# Tuning a nanobody against an Hsp90 activator homologue

How can a few antibody loops grip a surface that mixes oily side chains with charged ones? Hydrophobic groups gain from burial, whereas charges give up water at a cost and need a partner in return. This was the problem posed by a Bacteroidota protein containing an Activator of Hsp90 ATPase homologue 1/2-like C-terminal domain. All structures and binding changes here were computed, not measured.

Target sequence: MIHRIVEKSIMIHVKPEIVWQVFTNARLTRQMGGEYVTDWKTGSAFGWKGLDGRMYTNGKILDLVPGKMIRHDLLNDCNSKEQTAVITYHFHEKQGSTLLQAREEIMYAVTEKQYREVSQGWNAALEAVKQIAEANNIP

Starting nanobody: QVQLVESGGGLVRTGGSLRLSCAASGSSSVIRATKWYRQAPGLQREWIATIRNNGEVEYASSVEGRFTGSRENEETVYLYLNNLEPEDTAVYYCEVISRHFGLPYWGQGTQVTVSS

Here is the predicted structure of the unmutated complex.
């Protein structure tokens, strides 16, 4: 059951192919403190591994359109396997730039403070993607 | 806005103890773990401990048995440094891991100096 939704976007002044690599190329992704552990196929396991080699999140890829969209969930880290969030990224090309949209569907009750912190977390995450993508643009 | 402040450093003699703290504001409900690092002059930054939101702590072998990490609340963790040696002299930093990836948040660090 969806309780709250956070939806944020950011304009990134490089092509979607470069922004996609921030998620899929570990050399770039590690600049955000870790890397994804997944084969990038619908239905596959999806997780975040920190620079220390430890797993911090788990979930599954729910839908994937290479270079355009990633949809995955986050599971409860206990044995329940309960879905706690569904996250969707859209990579929209805008004349050589990318409008990156992130949407999080929160599956548990949150306070207004908690909701604002999740929202602020997305602002910071999108800014990090922008900085890394723009720093690694090769004309 | 997330802000990280390390404190509790100082000058101690060999065998002494200190308690470091890391306070994170504006992100407490999204934090999954807080990590401690240190950097001695002229050396690469070294990971030393990870304190998970559930209270589990992992240590680097160089400090295991001497350092103890704990979480006080959603915003604050401690690192207890015991039986300090001159090679523990470094600036100590904390970093948070949140449910949202992004640029690492680092504080300015707190200096620990261990005299012989």
């Amino acid at each position: 059951m969806i309780h709250r939704i956070v939806e944020k976007s950011i304009m990134i002044h490089v092509k979607p192919e470069i922004v996609w690599q921030v998620f899929t190329n570990a050399r770039l992704t590690r600049q955000m403190g870790g890397e994804y552990v997944t084969d990038w196929k619908t239905g596959s396991a999806f997780g975040w591994k920190g620079l220390d080699g430890r797993m911090y999140t788990n979930g599954k890829i729910l839908d994937l359109v290479p270079g355009k969209m990633i949809r995955h969930d986050l599971l409860n880290d206990c044995n329940s396997k309960e879905q706690t969030a569904v996250i969707t990224y859209h990579f929209h090309e805008k004349q050589g730039s990318t409008l990156l949209q992130a949407r999080e569907e929160i599956m548990y009750a949150v306070t207004e403070k908690q909701y604002r912190e999740v929202s602020q977390g997305w602002n910071a995450a999108l800014e990090a993607v922008k900085q890394i993508a723009e720093a690694n643009n090769i004309p | 806005q997330v802000q990280l402040v390390e404190s509790g450093g100082g000058l101690v003699r060999t065998g002494g103890s200190l308690r470091l703290s890391c306070a994170a504001s504006g992100s407490s409900s999204v934090i999954r773990a807080t990590k401690w690092y240190r950097q001695a002059p002229g050396l690469q930054r070294e990971w030393i401990a990870t304190i998970r939101n559930n209270g589990e702590v992992e240590y680097a072998s160089s400090v295991e048995g001497r350092f103890t990490g704990s979480r006080e609340n959603e915003e604050t963790v401690y690192l207890y440094l015991n039986n300090l040696e001159p090679e523990d002299t470094a600036v100590y930093y904390c970093e948070v891991i949140s449910r949202h990836f992004g640029l690492p948040y680092w504080g300015q660090g707190t200096q620990v100096t261990v005299s012989s």

Residues are numbered sequentially along each chain, not by an antibody scheme. Each candidate was made from the current lead, the best nanobody so far, and compared with it.

## The CDR1 edge and the CDR3 loop

The first candidate, Ser27Asn, changed a CDR1 serine that only grazed target Glu117. It was predicted to perform on par with the current lead and was not kept. Asparagine grazed the same glutamate, so one small polar group apparently served as well as another.

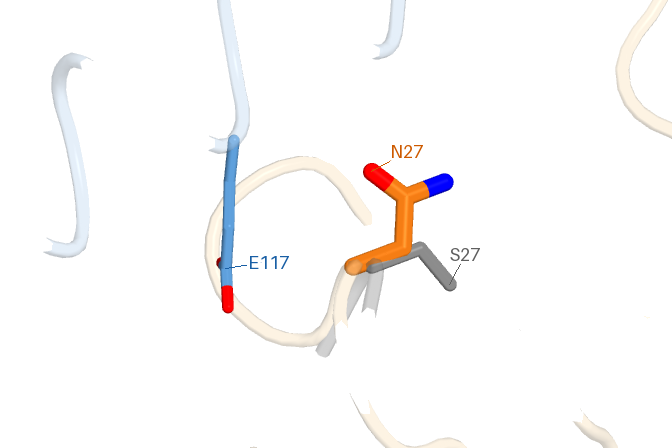
Ser27Asn beside target Glu117, with the old side chain gray, the new one orange and target residues blue. Here and below, any dashes link polar atoms that lie close in one sampled model; some don't hold up in repeat predictions, and the text doesn't count them.

Gly102Arg replaced a CDR3 glycine in faint contact with target Met32 and Ala128. One would expect this candidate to bind more weakly, and it was dropped. No reliable pose emerged; a long, charged side chain may not have fitted where there had been only a hydrogen.

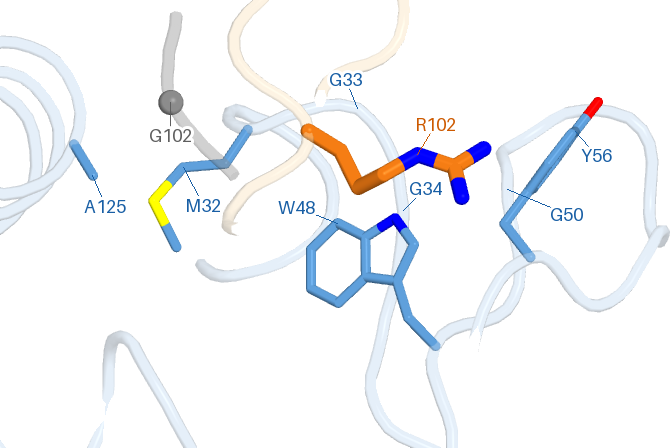
Gly102Arg laid onto the earlier design's pose, near target Met32, Trp48, Tyr56 and Ala125.

Ser28Ala removed a hydroxyl from a residue that hydrogen-bonded to target Lys113 and, through its backbone, to Glu117. This probably tightened binding, and the candidate became the current lead. Alanine kept only the backbone bond. The contacts did not explain the gain, though an exposed hydrogen bond is often worth little when water competes for it.

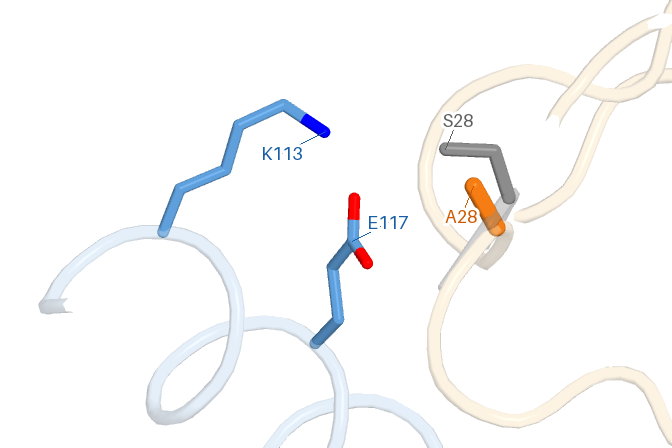
Ser28Ala with target Lys113 and Glu117.

Next door, Ser29Pro altered a serine that lay against target Gln114 and hydrogen-bonded to Glu117 through both side chain and backbone. It seemed to hurt predicted binding badly and was discarded. The complex could not be placed with confidence. Proline has neither a hydroxyl nor a backbone NH, so it probably could not hold the glutamate.

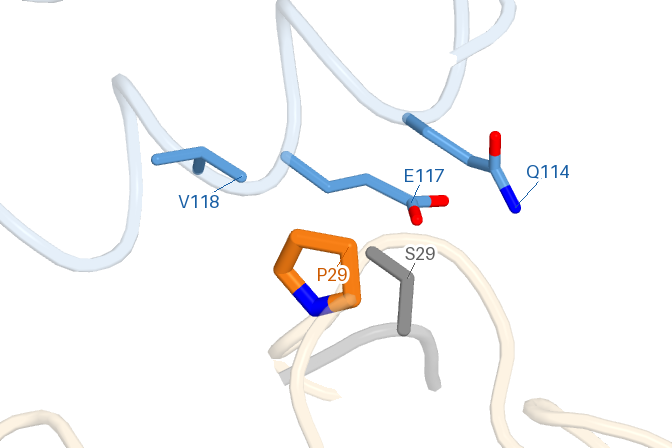
Ser29Pro with target Gln114, Glu117 and Val118.

Pro104Gln exchanged a CDR3 proline that brushed target Met32. Predicted binding went up, and the mutation joined Ala28 in the current lead. Glutamine merely skimmed target Gly33, but nanobody Arg32 gained a hydrogen bond to the backbone of target Leu75, and nanobody Glu74 gained one to target Gln114. Releasing proline's constraint may have let the binder settle differently.

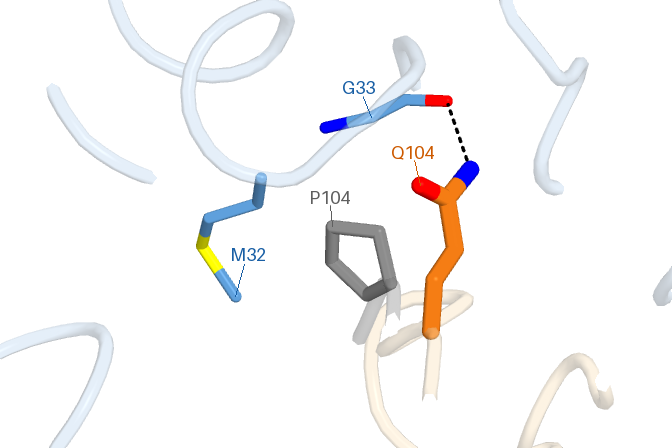
Pro104Gln with target Met32 and Gly33.

## CDR2 and its neighbours

Glu58Lys reversed the charge of a residue that rested against target Arg54 and formed a salt bridge with it. Grafting it onto the current lead loosened the modelled grip, so glutamate stayed. Lysine still lay against the arginine, and repulsion between the positive charges was the likely cost.

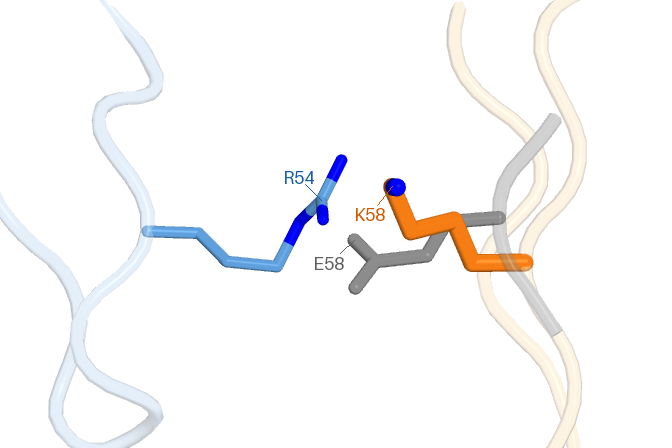
Glu58Lys with target Arg54.

Arg52Thr and Asn54His came together. Nanobody Arg52 had hydrogen-bonded to the backbone of target Met55 and leaned on Tyr56, while nanobody Asn54 had touched and hydrogen-bonded to target Asp77. The pair performed worse than the current lead in the prediction and was set aside. Threonine found no lasting contact, histidine lay against target Cys78, and nanobody Arg32 shifted toward target Tyr56 and Thr57. The lost hydrogen bonds plausibly mattered, but neither mutation could be blamed alone.

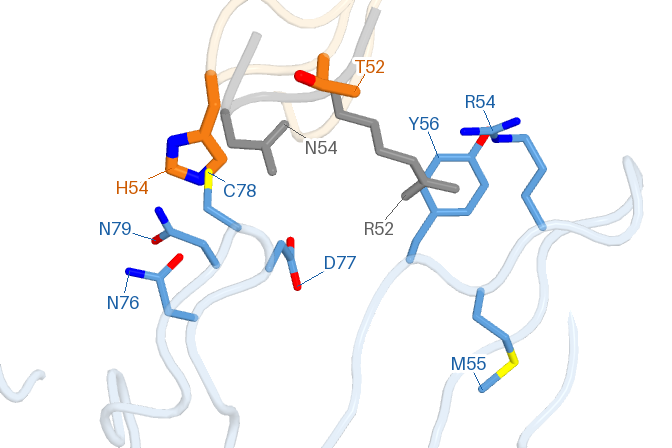
Arg52Thr and Asn54His with target Met55, Tyr56, Asp77 and Cys78.

Another candidate combined Arg32Glu and Asn53Arg. In CDR1, Arg32 had rested on target Thr57 and hydrogen-bonded to the backbone of Leu75 and Asn76; nanobody Asn53 had scarcely reached target Asn76 and Asp77. This candidate was expected to bind more tightly, and both mutations entered the current lead. Yet glutamate only grazed target Tyr56 and Thr57, and the new arginine only grazed target Tyr108. The contacts offered no explanation, and the credit could not be divided.

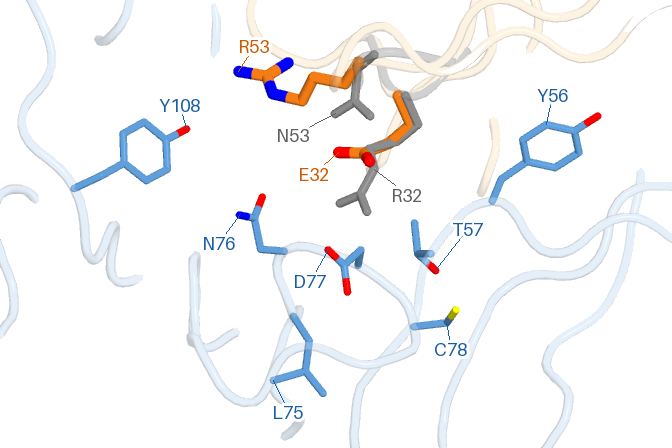
Arg32Glu and Asn53Arg with target Tyr56, Thr57, Leu75, Asn76, Asp77 and Tyr108.

## Along the target's helical face

Val30Ser put a hydroxyl in place of a CDR1 valine nestled against target Val118. It probably left the nanobody binding less tightly and was not adopted. Serine made only glancing contact with target Glu117, Val118 and Gly121, suggesting that the hydrophobic pairing had been useful.

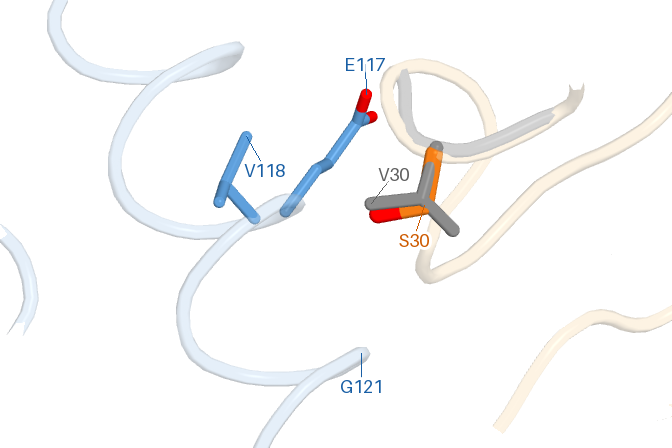
Val30Ser with target Glu117, Val118 and Gly121.

Gln104Thr revisited a glutamine that, in the current lead, hydrogen-bonded to the backbone of target Gly33. It looked neutral for predicted binding, and glutamine remained. Threonine lost that bond and just brushed target Met32. The earlier gain here may therefore have owed more to removing proline than to adding glutamine.

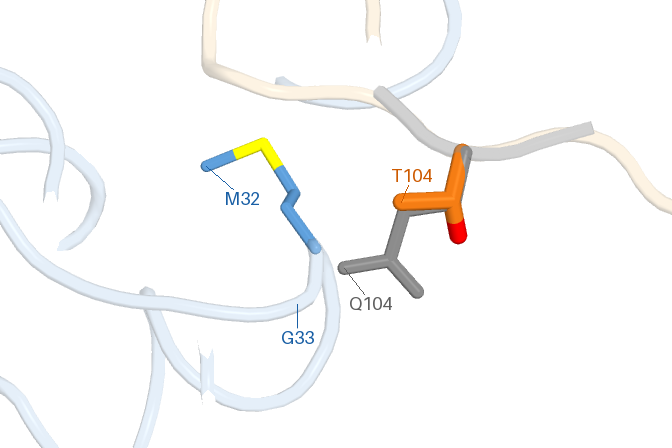
Gln104Thr with target Met32 and Gly33.

Ser29Tyr and Ile97Trp introduced aromatic rings together. Ser29 had lain against target Gln114 and Glu117, hydrogen-bonding to the latter, and CDR3 Ile97 had rested on target Tyr56. Predicted binding fell sharply, and neither was kept. Tyrosine retained the backbone bond to Glu117, lost the side-chain one, and reached target Tyr108, Val110 and Val118, hydrogen-bonding to Tyr108. Tryptophan spread onto target Gly33, Trp48 and Gly50. Broader contact did not mean a better fit: crowding or the lost serine bond may have been responsible, but the mutations were not tested separately.

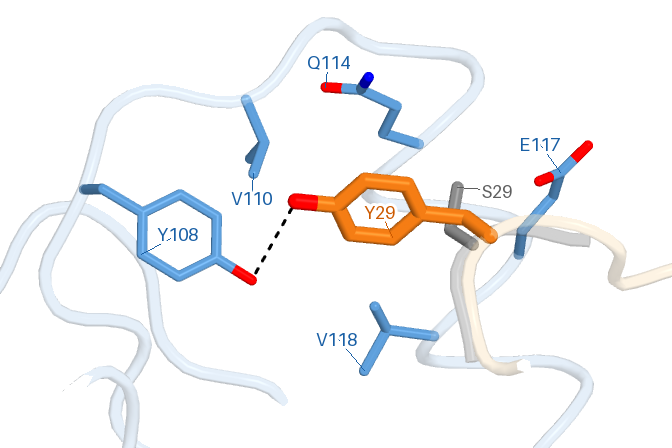
Ser29Tyr with target Tyr108, Val110, Gln114, Glu117 and Val118.

## The hydrophobic pocket and the surrounding rim

Phe101Leu changed the CDR3 residue seated among target Phe23, Met32, Tyr36, Tyr89 and Val129. The swap left the modelled grip essentially unchanged, so phenylalanine stayed. Leucine occupied the same pocket, trading target Val129 for Ala125. Hydrophobic bulk seemed to matter more than aromaticity.

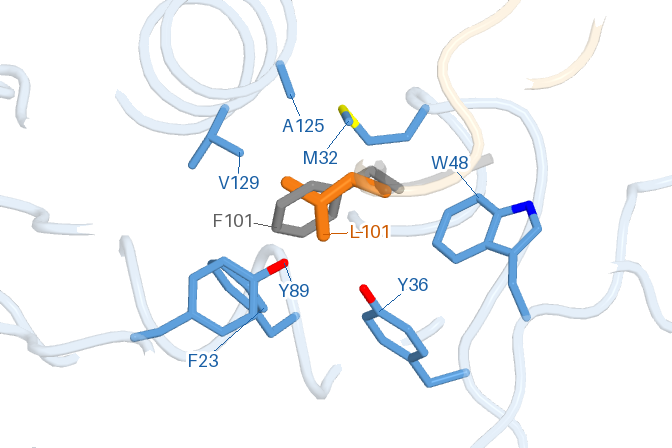
Phe101Leu with target Phe23, Met32, Tyr36, Tyr89, Ala125 and Val129.

Ala28Tyr enlarged a CDR1 residue that by then only skimmed target Glu117. It was computed to perform worse than the current lead and was dropped. The ring found no new partner. Since alanine had outranked both serine and tyrosine, a small nonpolar group appeared to suit this position, although the contacts did not show why.

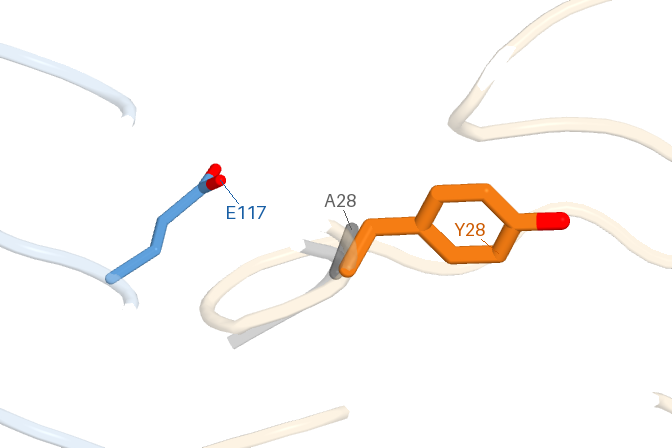
Ala28Tyr with target Glu117.

Ile97Val shortened the side chain lying on target Tyr56. One would expect it to bind about as tightly, and the current lead stood. Valine still met the ring, so a slightly smaller branched group apparently sufficed.

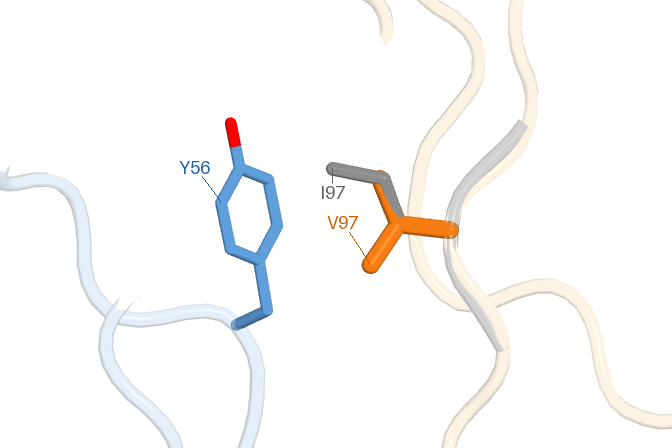
Ile97Val with target Tyr56.

Leu103Tyr replaced a CDR3 leucine covering target Ala124, Ala125 and Ala128. This probably left binding much as it was, and it was not carried forward. Tyrosine still covered Ala124 and Ala128; the small alanines presumably offered a surface that either side chain could lie on.

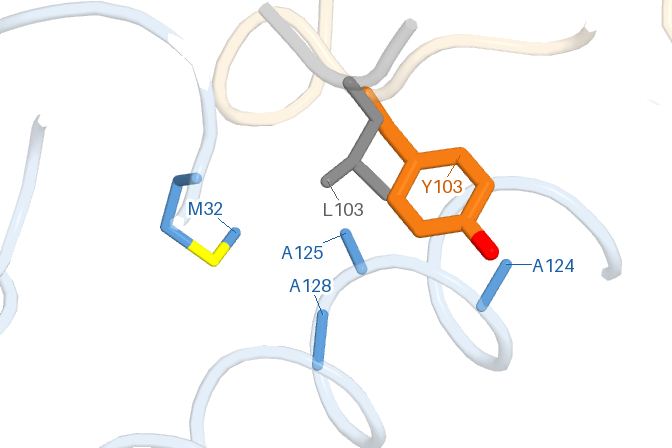
Leu103Tyr with target Met32, Ala124, Ala125 and Ala128.

Gly26Ile added a branched side chain to a CDR1 glycine that lightly touched target Glu117 and Gln120. It seemed to hurt predicted binding, and glycine was retained. Isoleucine only grazed Glu117, while the hydrogen bonds to that glutamate passed from nanobody Ser29 to Ser27. Losing glycine's flexibility may have shifted the loop.

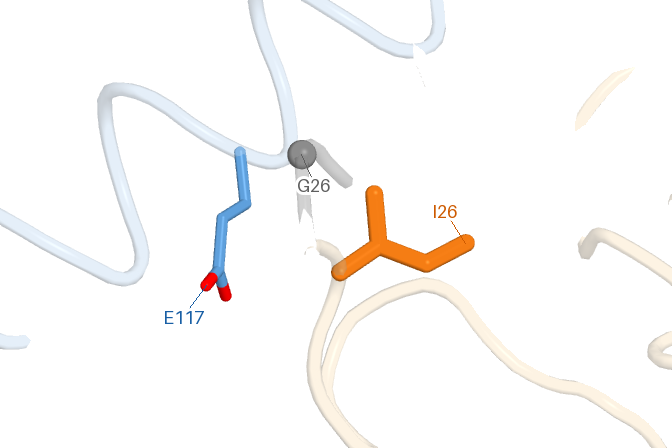
Gly26Ile with target Glu117, the old binder laid onto the new pose.

## What the predictions favor

The best design carried Ser28Ala, Arg32Glu, Asn53Arg and Pro104Gln. It was predicted to bind far better than the starting nanobody, with a confidently modelled interface.

Final nanobody: QVQLVESGGGLVRTGGSLRLSCAASGSASVIEATKWYRQAPGLQREWIATIRRNGEVEYASSVEGRFTGSRENEETVYLYLNNLEPEDTAVYYCEVISRHFGLQYWGQGTQVTVSS

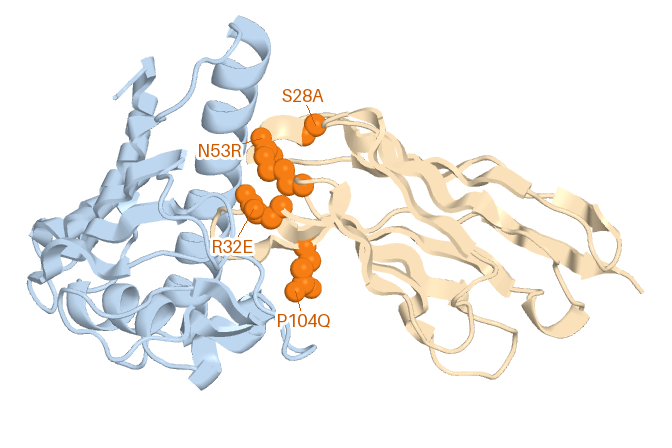
The whole final complex, with the target pale blue, the binder pale orange and side chains that differ from the start as orange spheres.

The predictions favored a hydrophobic CDR3 core: phenylalanine or leucine at 101 in the pocket, leucine or tyrosine at 103 over the target's alanines, and isoleucine or valine at 97 on target Tyr56. Nanobody Arg99 and His100, never varied, added polar links to target Glu104, Tyr108 and Trp122. Position 102 did better with glycine than arginine, and 104 with glutamine or threonine than proline.

Along the helix, the models preferred a compact CDR1, with Gly26, Ala28, Ser29 bonding to target Glu117, and Val30 against target Val118. Elsewhere they favored a negative charge at 58 facing target Arg54, keeping nanobody Arg52 and Asn54 as a pair, and adopting Glu32 and Arg53 together. They argued against proline at 29, bulk at 26 or 28, serine at 30, lysine at 58, and large rings at 29 and 97 together.